A nanobody against ATP synthase subunit epsilon

The starting design is a nanobody that sits across the strands and nearby loops of its target, F0F1 ATP synthase subunit epsilon from Omnitrophica bacterium. All structures and binding outcomes here come from computation, and none has been measured.

Target sequence: MEPFYELKVLTPKGAVYAGQVIHALVPAEDGFIGVLANHAPYVSSSSGGRFEVRERNDHLIKFRAGAGFFEVANNQATFFTQTWEPL

Starting nanobody: QVQLQESGGGLVQAGGSLRLSCAASGTTSSISVMGWYRQAPGKERELVAGIFRKGSTLYADSVKSRFTISRDNAKNTVYLQMNSLKPEDTAVYYCAAVTTRGNPEIYWGQGTQVTVSS

A model of the two together, with the target as the first chain:
């Protein structure tokens, strides 16, 4: 079983995603980063853009994210963003 | 379990300045990000500025160079210095706090009115 982490995405209107993921492509401050399980503690602002998640069941989901803030530590990731739209 | 209290809003002429404050209380050790959003009548609440506990910041393009967010972690308080105010900045300003431990949540203050007259 591939290692995974918990991802939660929040907007001003509340939680819009929660799931167990094996990879996320995150639009971080200096570009896109790939986030796998057991990633070192990391924080970044985001100006938004494409956000992709690969869930434990290998389902790939693509989103357009607004500006916000990303944090991962201890296999728990949170993205707080202005907007969150499926692509 | 987080309560937010805003202060510092009011009426100001265009070109003037205001300083908003937001004090957090409750389970504040779980807060990783605090910030300010604003909502003008008939519009969605929009990000103005945010700051991580570690100090890095994000600003909306419309307020860059005019607004400065800062944080006093000892007081669990964030500040928004608003300079060169424009009538377009008129809105209710809401403090927000994001927790990232356990069950991540967002908490809101009650809002403070900022009115910029021309």
């Amino acid at each position: 079983m591939e290692p995974f982490y918990e991802l939660k995405v929040l907007t001003p209107k509340g939680a819009v995603y929660a799931g167990q993921v094996i990879h996320a492509l995150v639009p971080a401050e200096d570009g896109f980063i790939g986030v796998l399980a057991n990633h070192a503690p990391y924080v970044s602002s985001s100006s938004g853009g494409r956000f992709e998640v690969r869930e434990r069941n290998d389902h790939l989901i693509k989103f357009r994210a607004g500006a916000g803030f990303f944090e991962v530590a201890n296999n728990q990731a949170t993205f707080f963003t202005q907007t969150w739209e499926p692509l | 379990q987080v309560q937010l209290q805003e202060s510092g809003g009011g009426l100001v002429q265009a070109g003037g300045s205001l300083r908003l404050s937001c004090a957090a209380s409750g389970t504040t050790s779980s807060i990783s990000v605090m910030g300010w959003y604003r909502q003008a009548p008939g519009k969605e609440r929009e990000l103005v500025a945010g700051i991580f506990r570690k100090g890095s910041t994000l600003y909306a393009d419309s307020v860059k160079s005019r607004f400065t967010i800062s944080r006093d972690n000892a007081k669990n308080t964030v500040y928004l210095q608003m300079n060169s105010l424009k009538p377009e900045d008129t809105a209710v300003y809401y403090c927000a706090a994001v927790t990232t431990r356990g069950n991540p949540e967002i908490y809101w203050g009650q809002g403070t009115q900022v009115t910029v007259s021309s």

Numbering is sequential along each chain, with no antibody scheme. The binder's V33 in CDR1, with F52 and L58 in CDR2, lies against target F69. Its framework residue Y37 joins V98 and I106 of CDR3 on target F80. Hydrogen bonds reach target K8, E71 and Q82, and binder E44 forms a salt bridge with target K13. Each round makes substitutions in the baseline, the best nanobody so far.

Round 1. What happens with T57->H, V98->T and P104->D together? In CDR2, T57 grazes target S45. In CDR3, V98 rests on target F80, while P104 touches target K8 and T78 and makes a backbone hydrogen bond with that lysine. Prediction: Computed binding goes down sharply, and no reliable binding position emerges. Lost nonpolar contact may be responsible, but this round cannot separate the substitutions.

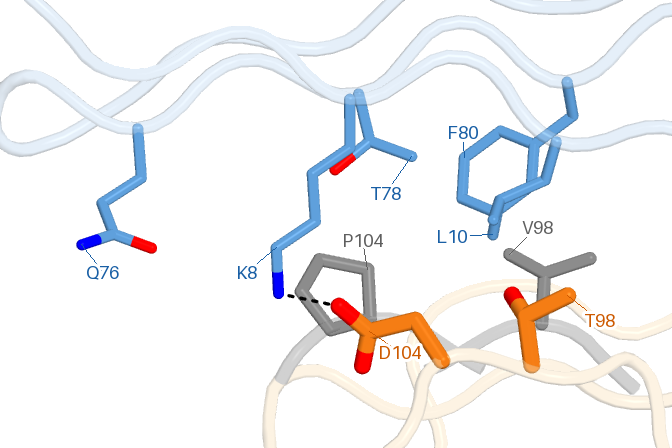
P104->D and V98->T near target K8, T78 and F80, with old side chains gray, new ones orange and target residues blue. Dashes in these pictures mark polar contacts in a single prediction; the text goes by what most predictions agree on, which may be fewer bonds.

Round 2. K54 in CDR2 has no steady contact with the target. What does K54->Y do? Prediction: The effect is strongly negative, and the complex cannot be modelled with confidence. The starting contacts do not explain this result.

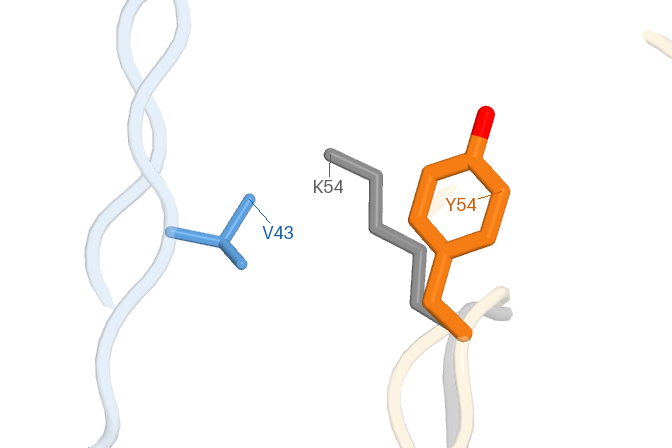
K54->Y beside target V43.

Round 3. I106 in CDR3 lies against target F80. How does I106->D fare? Prediction: The modelled interface deteriorates severely, leaving the nanobody's placement uncertain. Aspartate probably pays a high price for shedding water beside an aromatic ring that cannot balance its charge.

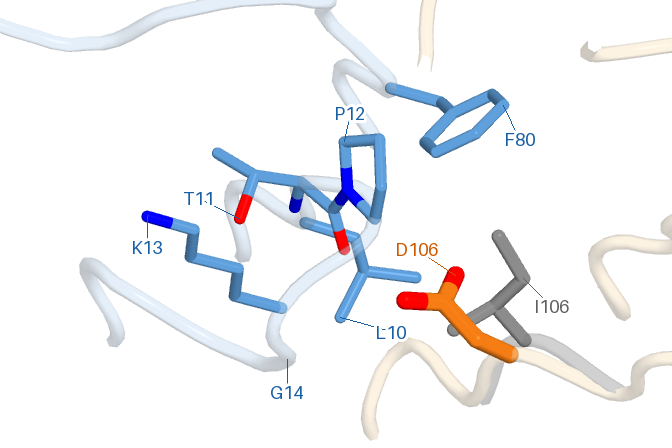
I106->D laid onto the baseline's pose, near target L10, P12 and F80.

Round 4. L58 in CDR2 nestles against target S45, A67, G68 and F69. What follows from L58->K? Prediction: Computed binding goes down steeply, with no dependable arrangement to inspect. This uncharged patch likely suits a compact hydrocarbon better than a long, flexible chain ending in a charge.

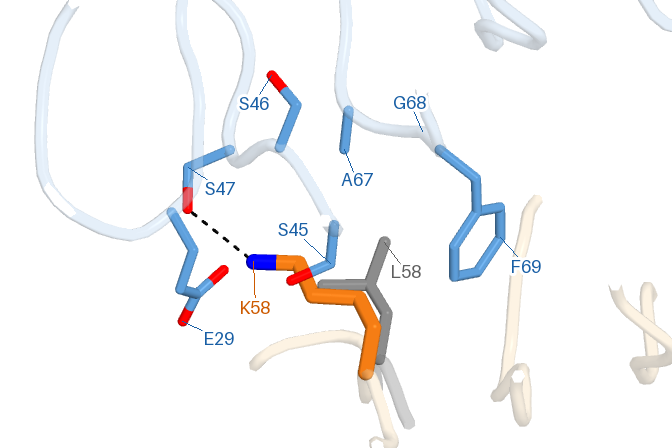
L58->K among target S45, A67, G68 and F69.

Round 5. Suppose I106->Y puts a ring in place of the isoleuine touching target F80. What then? Prediction: The substitution is predicted to impair binding greatly, and no trustworthy pose results. Since both aspartate and tyrosine fare poorly, the site seems to favor isoleucine's shape as well as its nonpolar character.

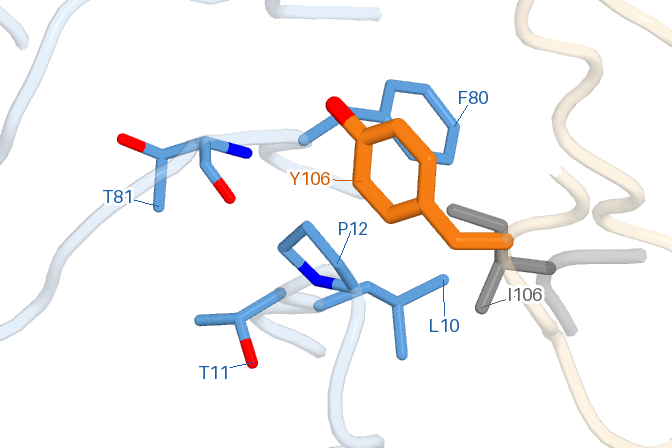
I106->Y with target L10, P12 and F80.

Round 6. What comes of changing a stretch of CDR3 with G102->R, N103->W and P104->L? G102 brushes target Q76, N103 hydrogen-bonds to target K8, and P104 meets target K8 and T78. Prediction: The effect is heavily negative, and the binding position is unresolved. Glycine permits unusual backbone angles and proline restricts them, so the loop may change shape, though added bulk could also matter. No single substitution can be blamed.

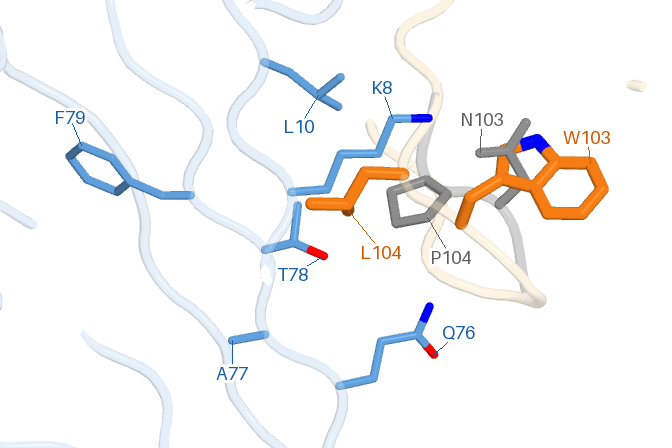
P104->L and N103->W overlaid on the baseline's pose, near target K8, Q76 and T78.

Round 7. How does L58->F affect the leucine's seat on target S45, A67, G68 and F69? Prediction: Computed binding goes down. F58 still touches target S45 and F69 but leaves target A67 and G68. Binder L47 gains packing with target Q82, and binder V98 with target F69, while binder R45 loses its backbone hydrogen bond with target Q82. A flat ring apparently fits this patch less well than branched leucine.

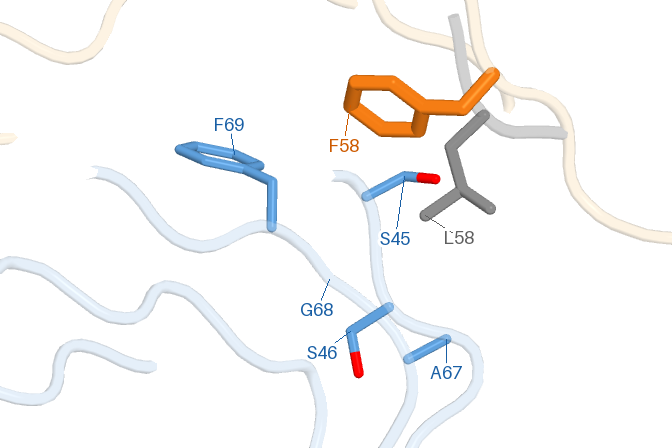
L58->F beside target S45, A67, G68 and F69.

Round 8. V98 in CDR3 sits against target F80. What should we expect from V98->R? Prediction: The modelled interface deteriorates badly, and the nanobody cannot be placed reliably. Arginine is probably too long and too polar for the space valine occupies.

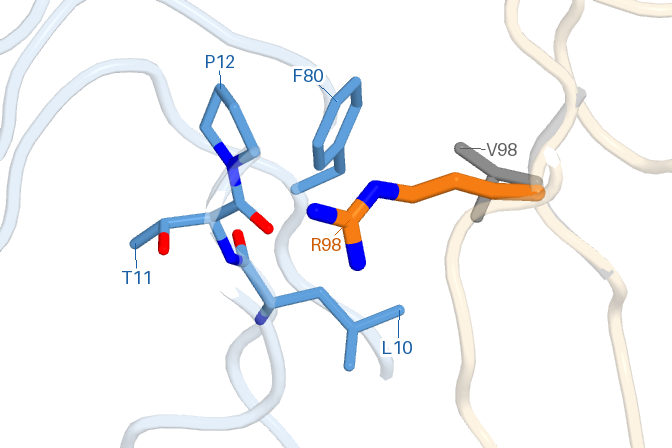
V98->R superimposed on the baseline's pose, near target L10, P12 and F80.

Round 9. What about L58->Q, a neutral amide where leucine meets target S45, A67, G68 and F69? Prediction: Glutamine is predicted to diminish binding greatly, and its contacts are uncertain. Together with lysine and phenylalanine, it suggests that polarity costs more here than an imperfect nonpolar shape does.

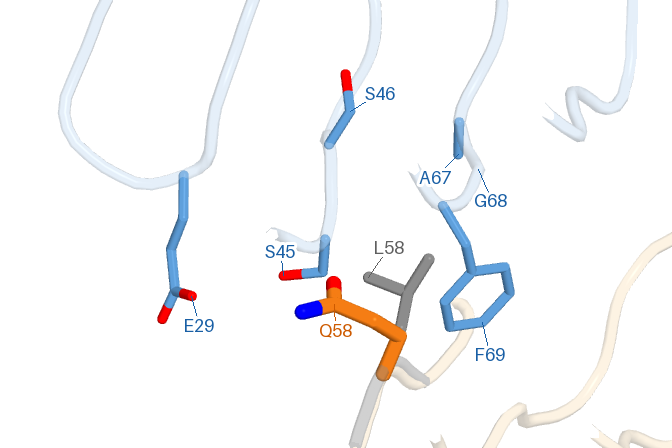
L58->Q laid onto the baseline's pose, with target S45, A67, G68 and F69.

Round 10. How do V33->A, F52->Y and R101->S work together? V33 touches target F69, F52 covers target V43, S44 and F69, and R101 in CDR3 has no consistent partner. Prediction: Computed binding goes down a long way, without a settled pose. Disturbed packing around target F69 is a plausible cause, but the individual effects are unknown.

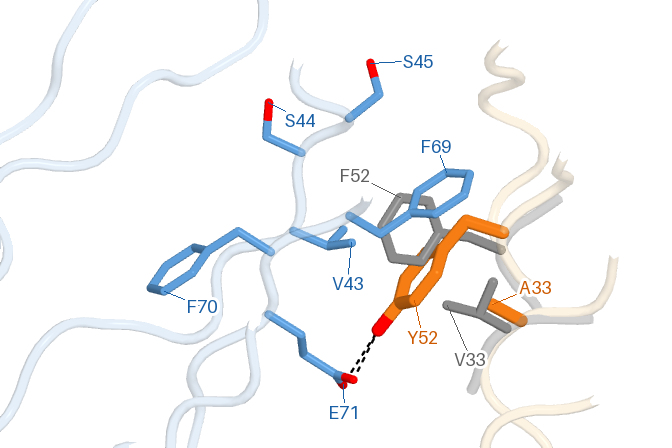
F52->Y and V33->A near target V43, S44, F69 and E71.

Round 11. What does P104->D do alone, replacing the proline that lies against target K8 and T78? Prediction: The effect is strongly negative, and no credible placement emerges. This substitution is thus enough to produce a loss like that of round 1. Proline's packing and rigidity seem to outweigh any attraction between aspartate and target K8. The starting design remains the baseline.

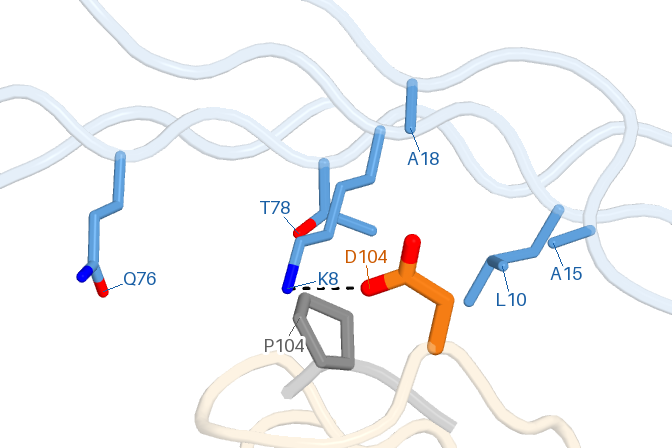
P104->D near target K8, L10, Q76 and T78.

Round 12. What results from S32->D, F52->H and G102->L? S32 in CDR1 hydrogen-bonds to target E71, F52 contacts target V43, S44 and F69, and G102 skims target Q76. Prediction: Computed binding goes up, and all three substitutions enter the baseline. H52 keeps contact with target V43 and F69 and adds a hydrogen bond to target E71. L102 makes a backbone hydrogen bond with target K8, while D32 brings a like charge close to target E71. In the framework, Y37 leaves target F80 and hydrogen-bonds to target Q82, against which both Y37 and L47 now rest. Binder R45 loses its bond to that glutamine, and binder L58 leaves target S45. The new bonds may outweigh the repulsion, but no substitution earns the credit alone.

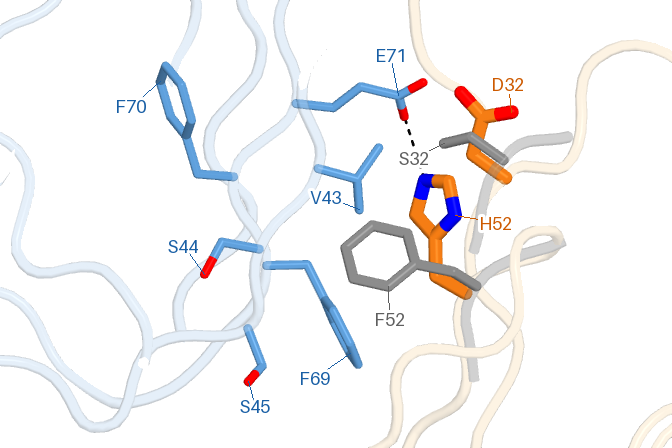
F52->H and S32->D with target V43, S44, F69 and E71.

Round 13. V98->L adds one carbon to the side chain touching target F80. What difference does that make? Prediction: The substitution is predicted to impair binding severely. L98 still meets target F80, and binder Y37 returns to that ring. However, Y37 loses its hydrogen bond to target Q82, and both it and binder L47 lose their packing there. Even modest extra bulk may shift the neighboring framework.

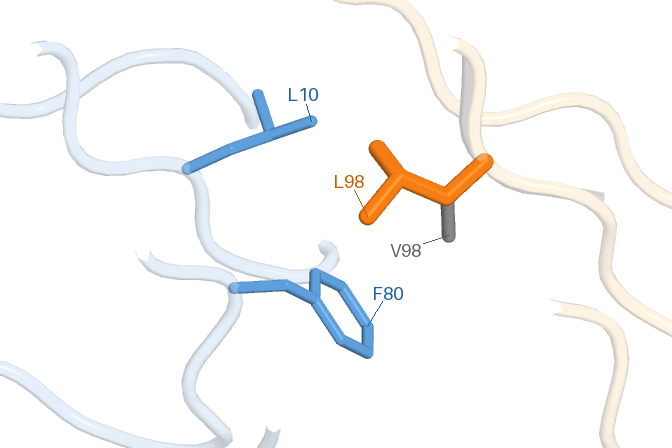
V98->L beside target L10 and F80.

Round 14. H52 touches target V43 and F69 and hydrogen-bonds to target E71. Where does H52->N lead? Prediction: The modelled interface improves, and N52 joins the baseline. Of those contacts, asparagine retains only target F69. Elsewhere, binder Y37 regains target F80, binder K54 reaches target V43, and binder T100 settles against target E71. The charge of binder D32 no longer crowds that glutamate, though binder P104 loses target L10. The smaller side chain probably helps by letting its neighbors fit better.

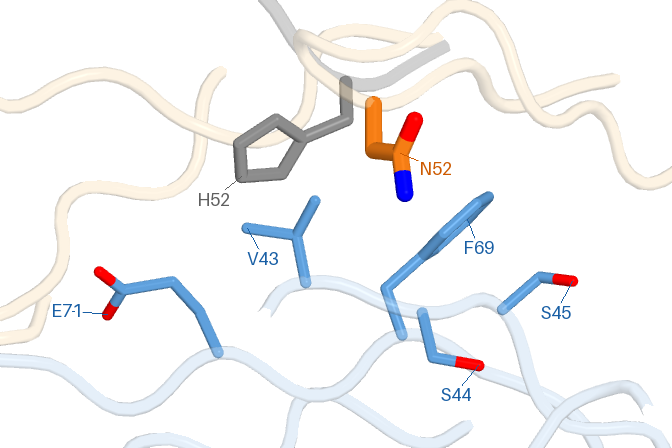
H52->N near target V43, F69 and E71.

Round 15. V33 in CDR1 leans on target F69. Which way does V33->I move things? Prediction: Isoleucine is predicted to diminish binding, so valine stays. I33 touches both target F69 and F80, but binder D32 again brings its charge near target E71, and binder T100 loses its packing there. The extra reach seems to come at the expense of the fit nearby.

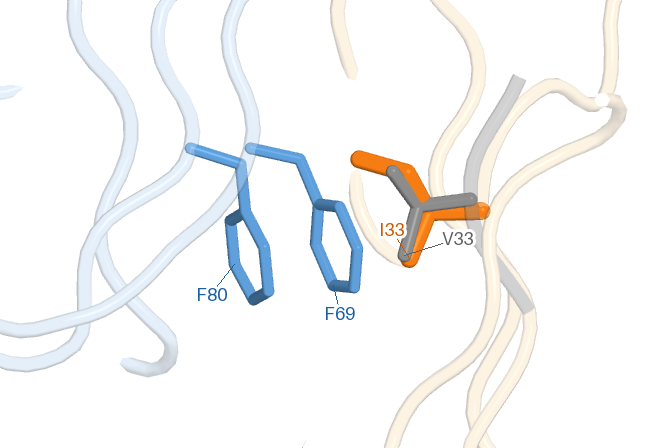
V33->I with target F69 and F80.

Round 16. D32 rests against target E71. What happens when D32->G removes its side chain? Prediction: The change is predicted to boost binding, and G32 is carried forward. Glycine only grazes target E71, and binder R53 now lies against that glutamate. Binder T100 gains a backbone hydrogen bond with target T78, binder P104 replaces L102 against target Q76, and binder L58 leaves target G68. Removing the acid likely relieves repulsion and makes room for arginine.

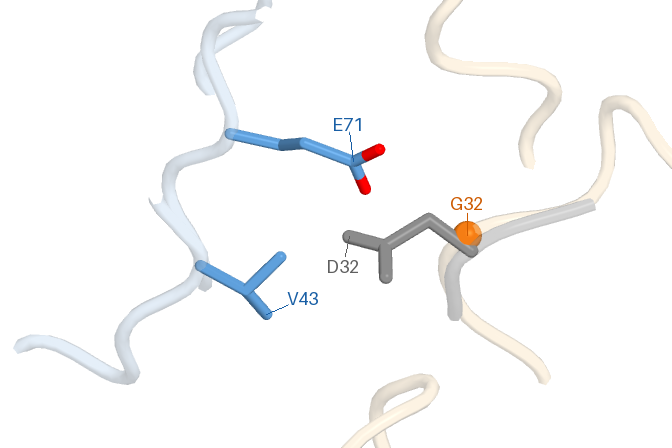
D32->G near target V43 and E71.

Round 17. I51 in CDR2 makes only glancing contact with target F69. What is the effect of I51->V? Prediction: Computed binding stays about level, and the baseline keeps isoleucine. V51 touches the ring just as lightly, so the missing carbon probably contributes little to the interface.

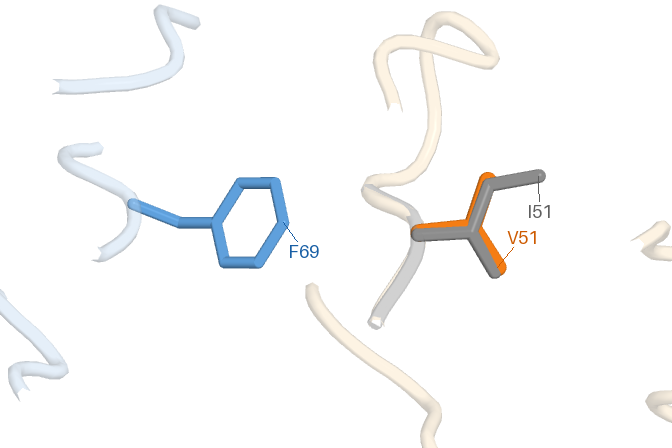
I51->V beside target F69.

The best design overall comes from round 16: QVQLQESGGGLVQAGGSLRLSCAASGTTSSIGVMGWYRQAPGKERELVAGINRKGSTLYADSVKSRFTISRDNAKNTVYLQMNSLKPEDTAVYYCAAVTTRLNPEIYWGQGTQVTVSS

It carries S32->G, F52->N and G102->L. Its interface is modelled with confidence, and its predicted binding is far better than that of the start.

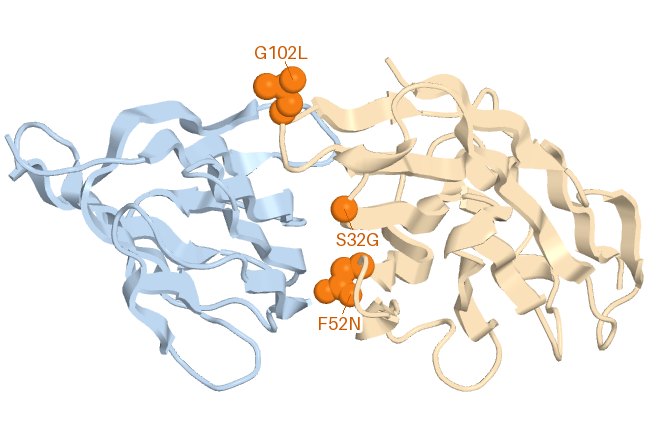
The final complex, with the target pale blue, the binder pale orange and side chains that differ from the start as orange spheres.

What does this target want from a binder? The predictions favor closely fitted nonpolar side chains on its aromatic rings: binder V33 and L58 on target F69, and binder V98 and I106 on target F80. The framework supports them, with Y37 and W108 against target P12, and Y37 and L47 at target Q82. Proline is favored at binder position 104, against target K8, Q76 and T78.

Around target E71, the predictions favor hydrogen-bond donors and positive charge, with small neighbors that leave them room. In the final model, binder R53 and R101 form salt bridges with it, and binder T100 supplies a hydrogen bond. Nearby, the binder has glycine at position 32, its compact N52 touches target V43 and F69, and its K54 hydrogen-bonds to the backbone of target V43.

The predictions argue against charge at binder positions 58, 98 and 106, an amide at 58, an acid at 32 or 104, and tyrosine at 54. They also disfavor extra bulk at 33, 58, 98 and 106, even when the larger side chain looks chemically suited to its partner.